# Substitutions in a nanobody directed at RsmD

The starting design is a 123-residue nanobody that sits mainly by its CDR2 and CDR3 loops on RsmD, a 16S rRNA (guanine(966)-N(2))-methyltransferase from Bacillota.

Target sequence: MRVIAGTARRLTLKTLDSMDTRPTQDRIKETLFNMLQFDIPDVEFLDLFAGSGGIGIEALSRGARFAVFSDNNKAAAECIRENLRHTRLTERAELIQGDYMMALNRLRNRGHHFGIVFIDPPYGQGLERKALSLLHGMDYVSEDTLFIIEAALRDDFWDAEALGYEIIREKIYKSNKHVFLRQK

Starting nanobody: EVQLVESGGGLVQPGGSLRLSCAASGFTFSRHAMSWVRQAPGKGLEWIGRITYRGSTSYNPSLKSLVTISRDNSKNTLYLQMNSLRAEDTATYYCARAPFVLIVLPVWGLGYWGQGTTVTVSS

Co-folded model of the target and the binder:
């Protein structure tokens, strides 16, 4: 995986699995950030279930003001720290190693206002719905926040309205999709 | 509730300049990104640009040389300075509370709009 654009472009990021479909992930990341190009400058970005930090680091490289990374996996947290050091983005980042529910609660009353929240949990466990439910009404998000979920193709998010969200757009890829939501 | 009131429109000659204002109320203006959008007669909406609550600006590349967006948080006012106006800049100009643009989506994510102010560029 590499940083595609911005101040850290062309730098290679450490990943958790070297057998990963890296070319496909780079292409999806490029498409996502092309869609976001006017929304990234000066934004506060939350990378929930961050993995290697590739999404949040791309946001920082392209001009996001600050990024918070959350992942409960120790190897992922180590990977994020190394990638932030390598890209020289540590000063504009915070890493919260731990359960996503603890991370979301820890962010309260810290003066954050996230313009973009990215959510990419393991499929089939409802973690994206639990995260959206916890996020609704937090002091660091608002109806101005863009929520982005990486999801399975079959997941139509029919329950989005009941969770207090409106689907704005979907972007379909070969094996997955990005669902864009706002609070109602 | 949220109210946005544009002013400063009118008739201007080609090559002229105009400054539009948008008075905001019903929300904490200093904590929200704002946009300008226009609609020429018989045409769709065209995003002009966006300013973050910290003052960073992004512009439609086709308009970047013609416009400047600024804000005065102490007066809850958003501004659009337009220079070197052409007949094709004739439109109704709207301010909007504008959280995001998403380059491949319509501007419906803007949420709250003013009633607009009309600019006519004509000799």
């Amino acid at each position: 995986m590499r940083v595609i654009a911005g101040t850290a472009r062309r730098l290679t990021l450490k990943t958790l699995d070297s057998m990963d479909t890296r070319p496909t992930q780079d292409r999806i990341k490029e498409t996502l950030f092309n869609m976001l190009q006017f929304d990234i400058p000066d934004v506060e970005f939350l990378d929930l279930f961050a993995g290697s930090g590739g999404i949040g680091i791309e946001a920082l490289s392209r001009g996001a003001r600050f990024a918070v990374f959350s992942d409960n996996n120790k190897a992922a947290a180590e990977c994020i720290r190394e990638n932030l050091r390598h890209t020289r983005l540590t000063e504009r980042a915070e890493l919260i190693q731990g359960d996503y529910m603890m991370a979301l609660n820890r962010l309260r009353n810290r003066g954050h206002h996230f313009g973009i929240v990215f959510i990419d949990p393991p499929y089939g466990q409802g973690l994206e719905r639990k995260a959206l439910s916890l996020l609704h009404g937090m002091d660091y998000v608002s109806e101005d926040t863009l929520f982005i979920i990486e999801a399975a193709l079959r997941d139509d998010f029919w329950d989005a309205e009941a969770l207090g969200y409106e689907i704005i757009r979907e972007k379909i890829y070969k094996s997955n999709k990005h669902v864009f939501l706002r609070q109602k | 509730e949220v109210q946005l009131v544009e002013s400063g429109g009118g008739l201007v000659q080609p090559g002229g300049s105009l400054r539009l204002s948008c008075a905001a109320s019903g929300f904490t203006f200093s904590r929200h990104a704002m946009s300008w959008v226009r609609q020429a007669p018989g045409k769709g909406l065209e995003w002009i640009g966006r300013i973050t609550y910290r003052g960073s600006t992004s512009y439609n590349p086709s308009l970047k040389s013609l416009v400047t967006i600024s804000r005065d948080n102490s007066k809850n006012t958003l501004y659009l300075q337009m220079n070197s106006l052409r007949a094709e800049d004739t439109a109704t100009y709207y301010c909007a509370r504008a959280p995001f643009v998403l380059i491949v989506l319509p501007v419906w994510g803007l949420g709250y709009w003013g009633q607009g102010t009309t600019v006519t560029v004509s000799s």

Every structure and binding outcome here is predicted rather than measured. Residues are numbered sequentially along each chain, not by an antibody scheme.

The binder's Trp47, Pro61 and Val101 gather around Phe38 on a target helix, while its Ile103 pairs backbone to backbone with target Met35. CDR2 covers target Asp42, and binder Phe100 rests on the target's strand residues Leu146 and Ile168. Binder His32 and Arg97 face an acidic target loop containing Glu143 and Asp144. Each round is judged against the parent sequence, meaning the best design so far.

1. Carrying R97H, the binder is predicted to hold the target more weakly than the parent sequence does. Binder Arg97 forms salt bridges with target Glu143 and Asp144, whereas the histidine variant cannot be placed reliably. A shorter, mostly neutral side chain probably serves this acidic loop poorly, and arginine stays.

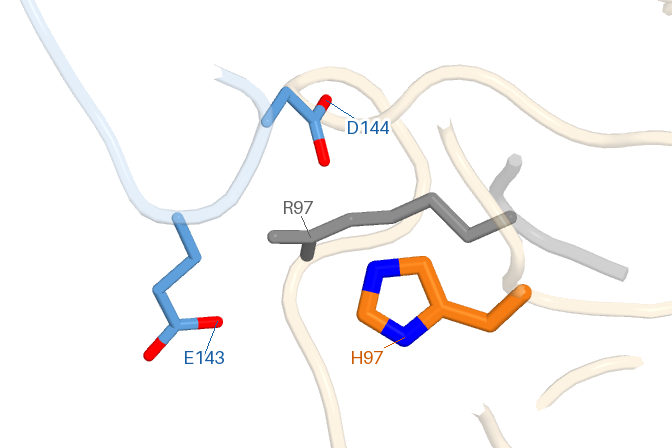
R97H beside target Glu143 and Asp144, with the old side chain gray, the new one orange and target residues blue. Throughout, dashed lines are the polar contacts of just the one model drawn; a bond that most other predictions lack is treated as absent in the text.

2. Grafting S58N/I103L onto the parent sequence loosens its modelled grip. Binder Ser58 only grazes target Phe38 and Pro41; asparagine lies against both and hydrogen-bonds to the Phe38 backbone. Binder Leu103 keeps the backbone bond to target Met35 but shifts its packing from there to Gln37 and Phe38. These contacts do not explain the loss, and neither substitution is kept.

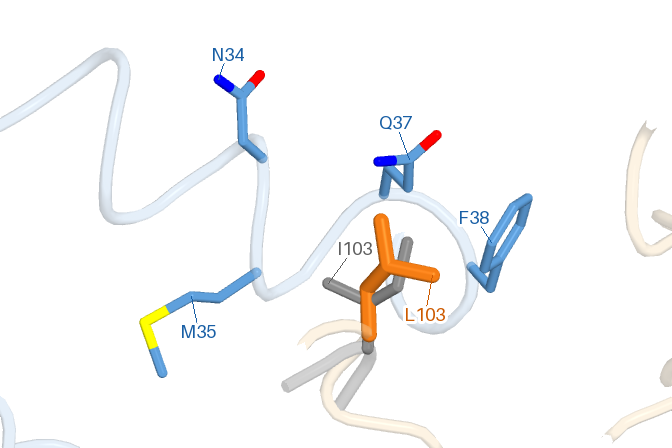
I103L with target Asn34, Met35, Gln37 and Phe38.

3. The R54W variant shows poorer predicted binding. Binder Arg54 lies against target Asp42 and Arg65, and with tryptophan the pose becomes uncertain. Removing the like charge near Arg65 might seem helpful, but attraction to Asp42 may matter more, or the indole may not fit. Arginine is retained.

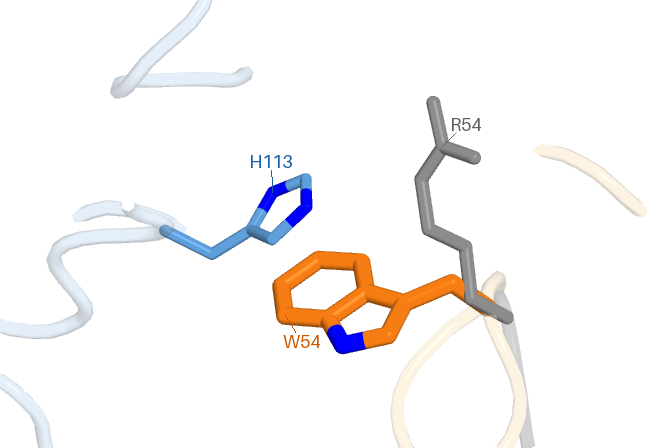
R54W with target His113, the old binder laid onto the new pose.

4. S56T/L102N renders the binder far more potent in predicted binding. Binder Thr56 hydrogen-bonds to target Asp42, which serine simply rested against, and binder Asn102 settles on target Met35, where leucine made only glancing contact. Elsewhere, binder Thr52, Ser58 and Tyr112 pick up target Pro41, Phe38 and Glu143, respectively, while binder Phe100 leaves target Ile168. Credit cannot be divided between the substitutions, and both enter the parent sequence.

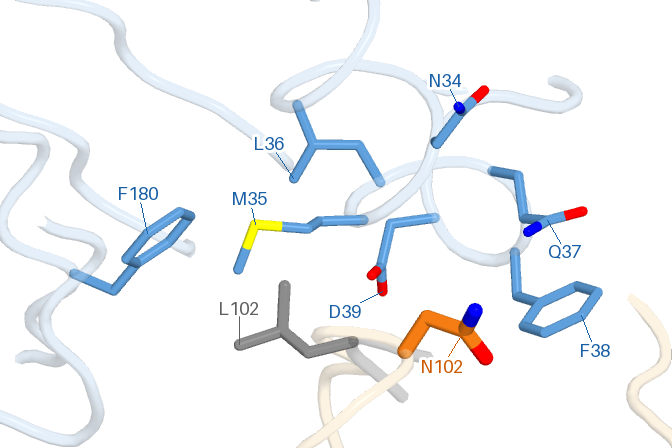
L102N with target Asn34 through Asp39 and Phe180.

5. If I103D were made, binding would be expected to suffer badly. Binder Ile103 now only brushes target Met35 and Arg169, yet the aspartate variant has no dependable pose. A carboxylate may be costly to desolvate beside the methionine, though such light contacts hardly account for so large a loss. The substitution is dropped.

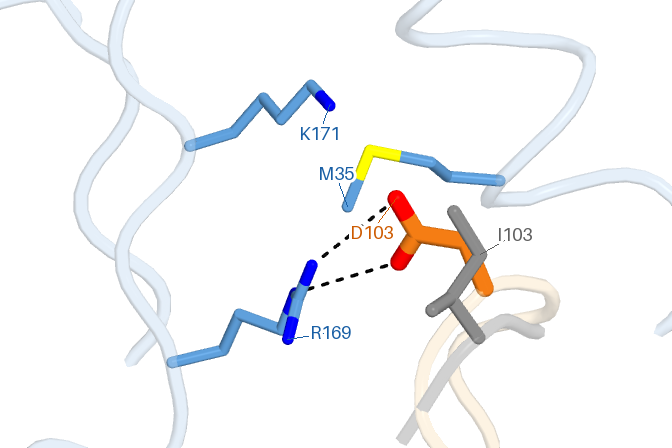
I103D with target Met35, Arg169 and Lys171.

6. With H32Q as the modification, the binder's computed affinity falls sharply. Glutamine preserves the histidine's hydrogen bond to target Asp144 and adds packing there, so the local chemistry offers no explanation. Farther away, binder Thr52, Ser58 and Tyr112 lose the contacts gained in round 4, suggesting a change in seating. Histidine stays.

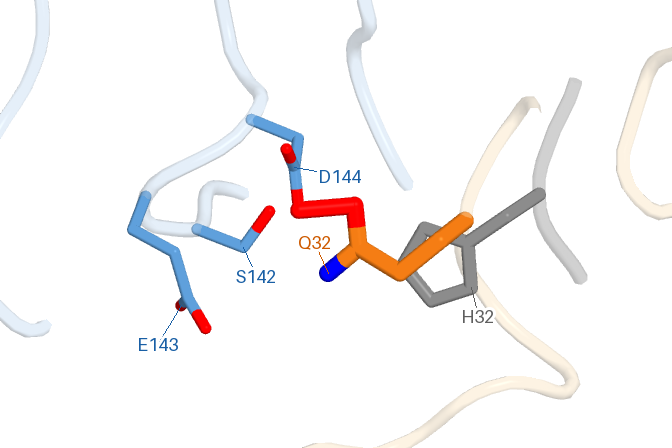
H32Q with target Ser142, Glu143 and Asp144.

7. Carrying S58Y, the binder forms a much weaker predicted interaction than the parent sequence. Binder Ser58 sits against target Phe38, and with tyrosine no trustworthy arrangement emerges. There is probably too little room for a ring here, and serine is kept.

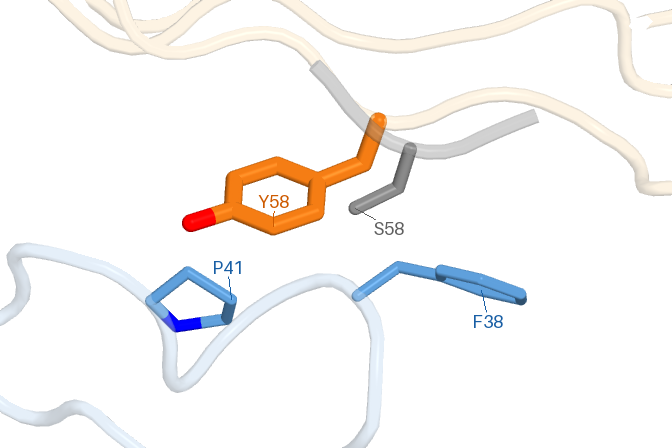
S58Y with target Phe38 and Pro41.

8. Grafting G111R onto the parent sequence improves its predicted grip. Binder Gly111 scarcely reaches target Arg182. The new arginine lies along that residue, forms salt bridges with target Glu143 and Glu166, and hydrogen-bonds to the backbone of target Gln183. The acidic partners plausibly outweigh repulsion between the arginines, and G111R is carried forward.

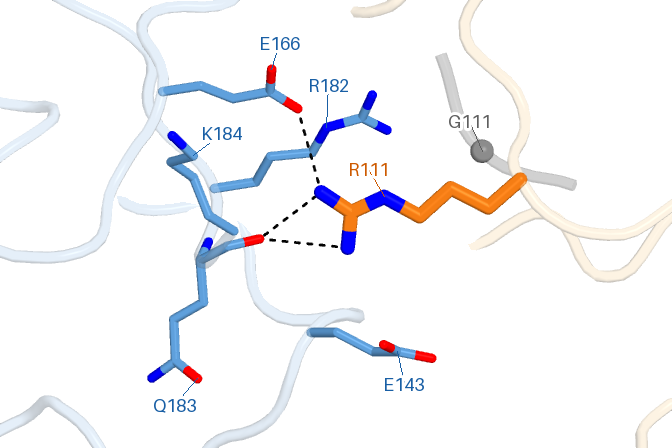
G111R with target Glu143, Glu166, Arg182, Gln183 and Lys184.

9. The N102L variant, which restores the starting residue, shows better predicted binding. In the current parent, binder Asn102 merely skims target Arg169. Leucine nestles among target Met35, Ile168, Arg169 and Phe180, with backbone hydrogen bonds to Asp39 and Arg169, and binder Ile103 regains its backbone pairing with target Met35. This largely nonpolar patch seems to suit leucine, which is adopted. That hints that Thr56 drove the gain in round 4, although the background has since changed.

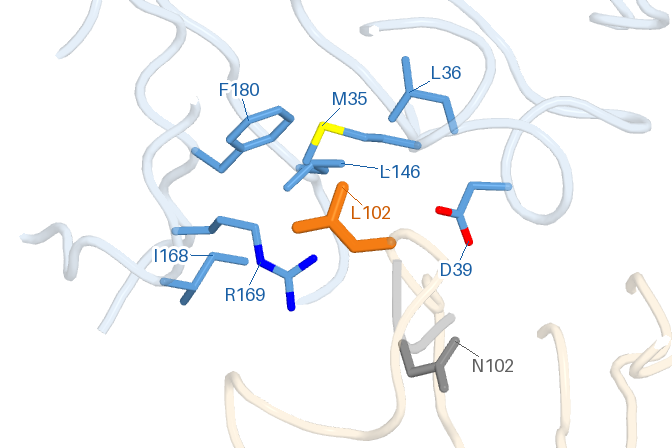
N102L with target Met35, Asp39, Ile168, Arg169 and Phe180, the old binder laid onto the new pose.

10. W108L renders the binder less potent in modelled binding. Neither residue at binder position 108 touches the target consistently, although binder Thr56 loses its packing against target Pro41. The contacts leave the cause unclear, and the parent sequence stands.

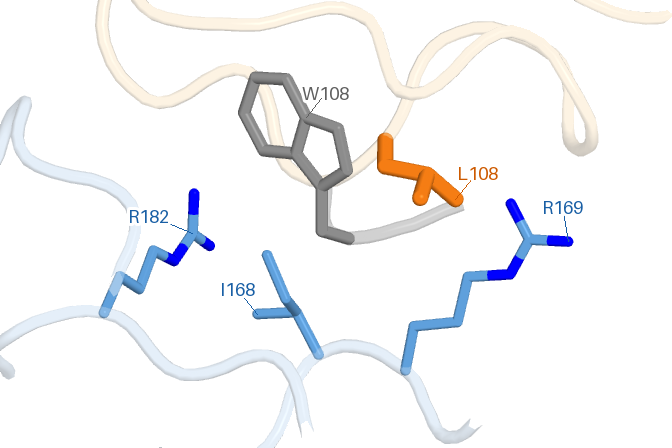
W108L with target Ile168, Arg169 and Arg182.

11. If R31Y/L102G/Y112L were made, binding would be severely compromised, according to the prediction. Binder Tyr31 makes closer contact with target His113 than arginine did, but binder Gly102 gives up the leucine's packing and backbone bonds, and binder Leu112 loses the tyrosine's hydrogen bond to target Glu143. Binder Ile103 and Arg111 also lose their bonds to target Met35 and Glu143, respectively. Lost packing, a more flexible loop and lost polar contacts could all contribute, and the set is discarded.

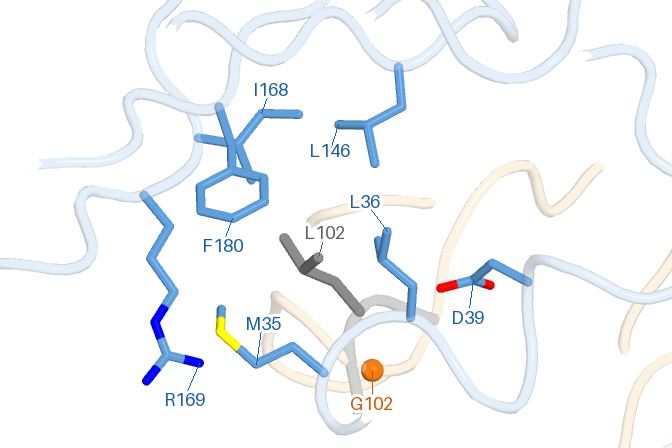
L102G with target Met35, Asp39, Ile168, Arg169 and Phe180.

12. Modified through P99L/I103Y/W108L, the binder rises in predicted affinity. Binder Leu99 gives up the proline's contact with target Asp144, but binder Ala98 and Phe100 take it over, the latter also reaching target Thr145. Binder Tyr103 keeps the backbone bond to target Met35 and the packing against Gln37 and Phe38, while binder Leu108 lightly touches target Ile168 and Arg169. Since W108L alone was unfavorable, the gain presumably comes from the other substitutions or from the combination. All three are carried forward.

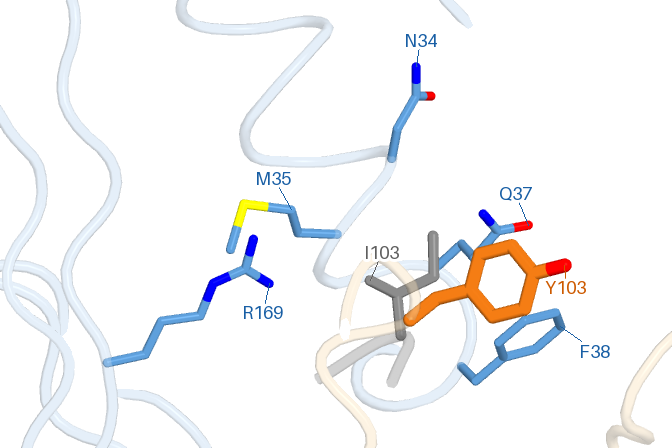
I103Y with target Asn34, Met35, Gln37, Phe38 and Arg169.

13. Carrying F100S, the binder forms a far weaker computed interaction than the parent sequence. Binder Phe100 spreads over target Asp144, Thr145, Leu146, Ile168 and Arg182, whereas serine offers a hydrogen bond to target Asp39. Binder Arg50 and Leu102 also lose their hydrogen bonds to target Phe38 and Asp39, respectively. The ring appears to anchor the loop, and it stays.

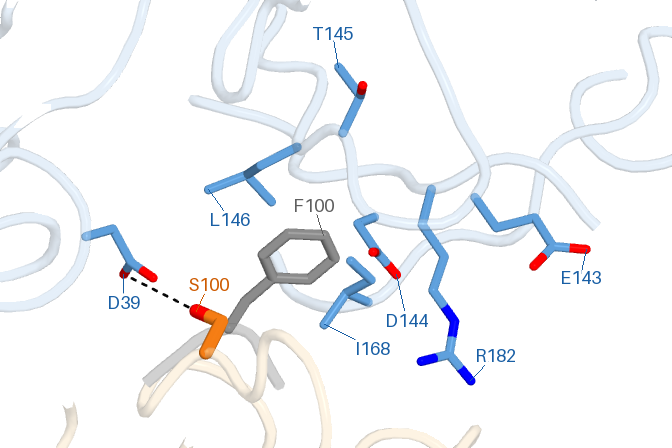
F100S with target Asp39, Asp144, Thr145, Leu146, Ile168 and Arg182.

14. Grafting F100W/Y112H onto the parent sequence loosens its predicted hold. Binder His112 engages target Glu143 much as tyrosine does. Binder Trp100 reaches target Asp39, Gly115 and Ile116 and hydrogen-bonds to the Asp144 backbone, but leaves Ile168 and Arg182, while binder Val101 loses its packing against target Asp39. The larger ring may sit less well, though the histidine cannot be cleared of blame. Neither is kept.

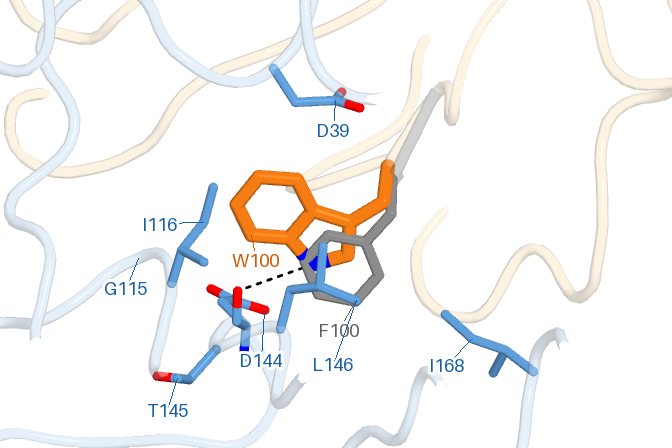
F100W with target Asp39, Gly115, Ile116, Asp144, Thr145, Leu146 and Ile168.

15. The G109D variant shows essentially unchanged predicted binding. The backbone hydrogen bond from binder Gly109 to target Arg182 gives way to a salt bridge, with added packing against target Ile168, and binder Val107 gains a backbone bond to target Arg169. The aspartate also approaches target Glu166, and that repulsion may cancel the gains. Glycine stays.

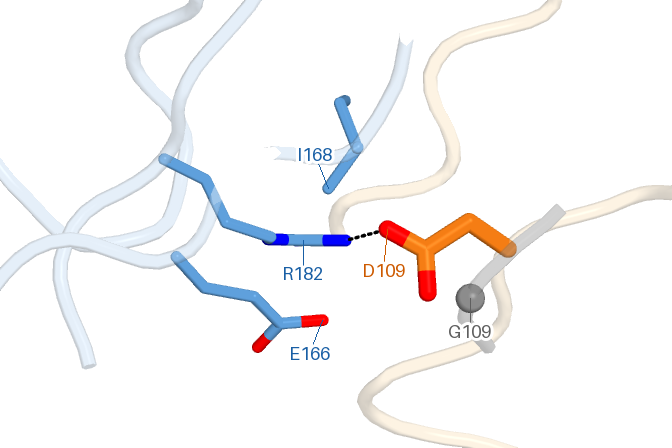
G109D with target Glu166, Ile168 and Arg182.

The best design overall comes from round 12. It differs from the start by S56T/P99L/I103Y/W108L/G111R and is predicted to bind far better, with a confidently modelled interface.

Final nanobody: EVQLVESGGGLVQPGGSLRLSCAASGFTFSRHAMSWVRQAPGKGLEWIGRITYRGTTSYNPSLKSLVTISRDNSKNTLYLQMNSLRAEDTATYYCARALFVLYVLPVLGLRYWGQGTTVTVSS

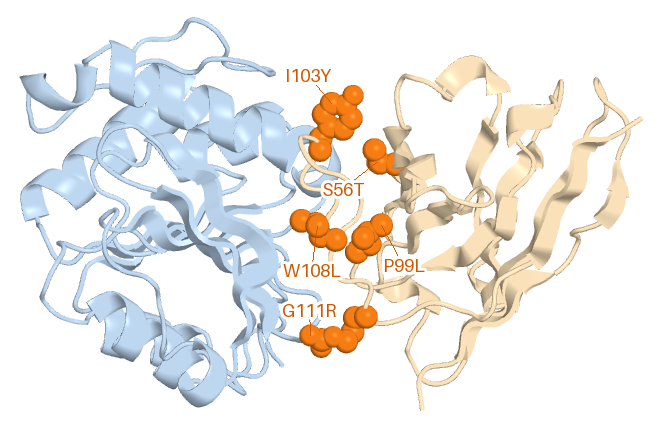
The whole final complex, with the target pale blue, the binder pale orange and side chains that differ from the start as orange spheres.

The predictions favor a binder with a hydrophobic CDR3 core. Its Phe100 covers target Leu146 and Ile168, its Val101 meets target Phe38, and its Leu102 lies against target Arg169 and Phe180, with backbone hydrogen bonds tying this stretch to target Asp39. Binder position 103 pairs with the backbone of target Met35 and accommodates isoleucine or, alongside P99L/W108L, tyrosine.

Around that core, they favor positive charges and hydrogen-bond donors facing the target's acidic residues. Binder Arg54 and Thr56 serve target Asp42, binder Arg97 serves target Asp144, and binder Arg111 and Tyr112 share target Glu143, with the arginine also reaching target Glu166.

On the binder, they argue against shrinking positions 100 or 102, placing an acid at 103 or a bulky ring at 58, and replacing His32, Arg54 or Arg97, at least with the residues tried. An added hydrogen bond or salt bridge does not by itself improve predicted binding, particularly when it costs nonpolar packing or brings like charges together without enough compensation.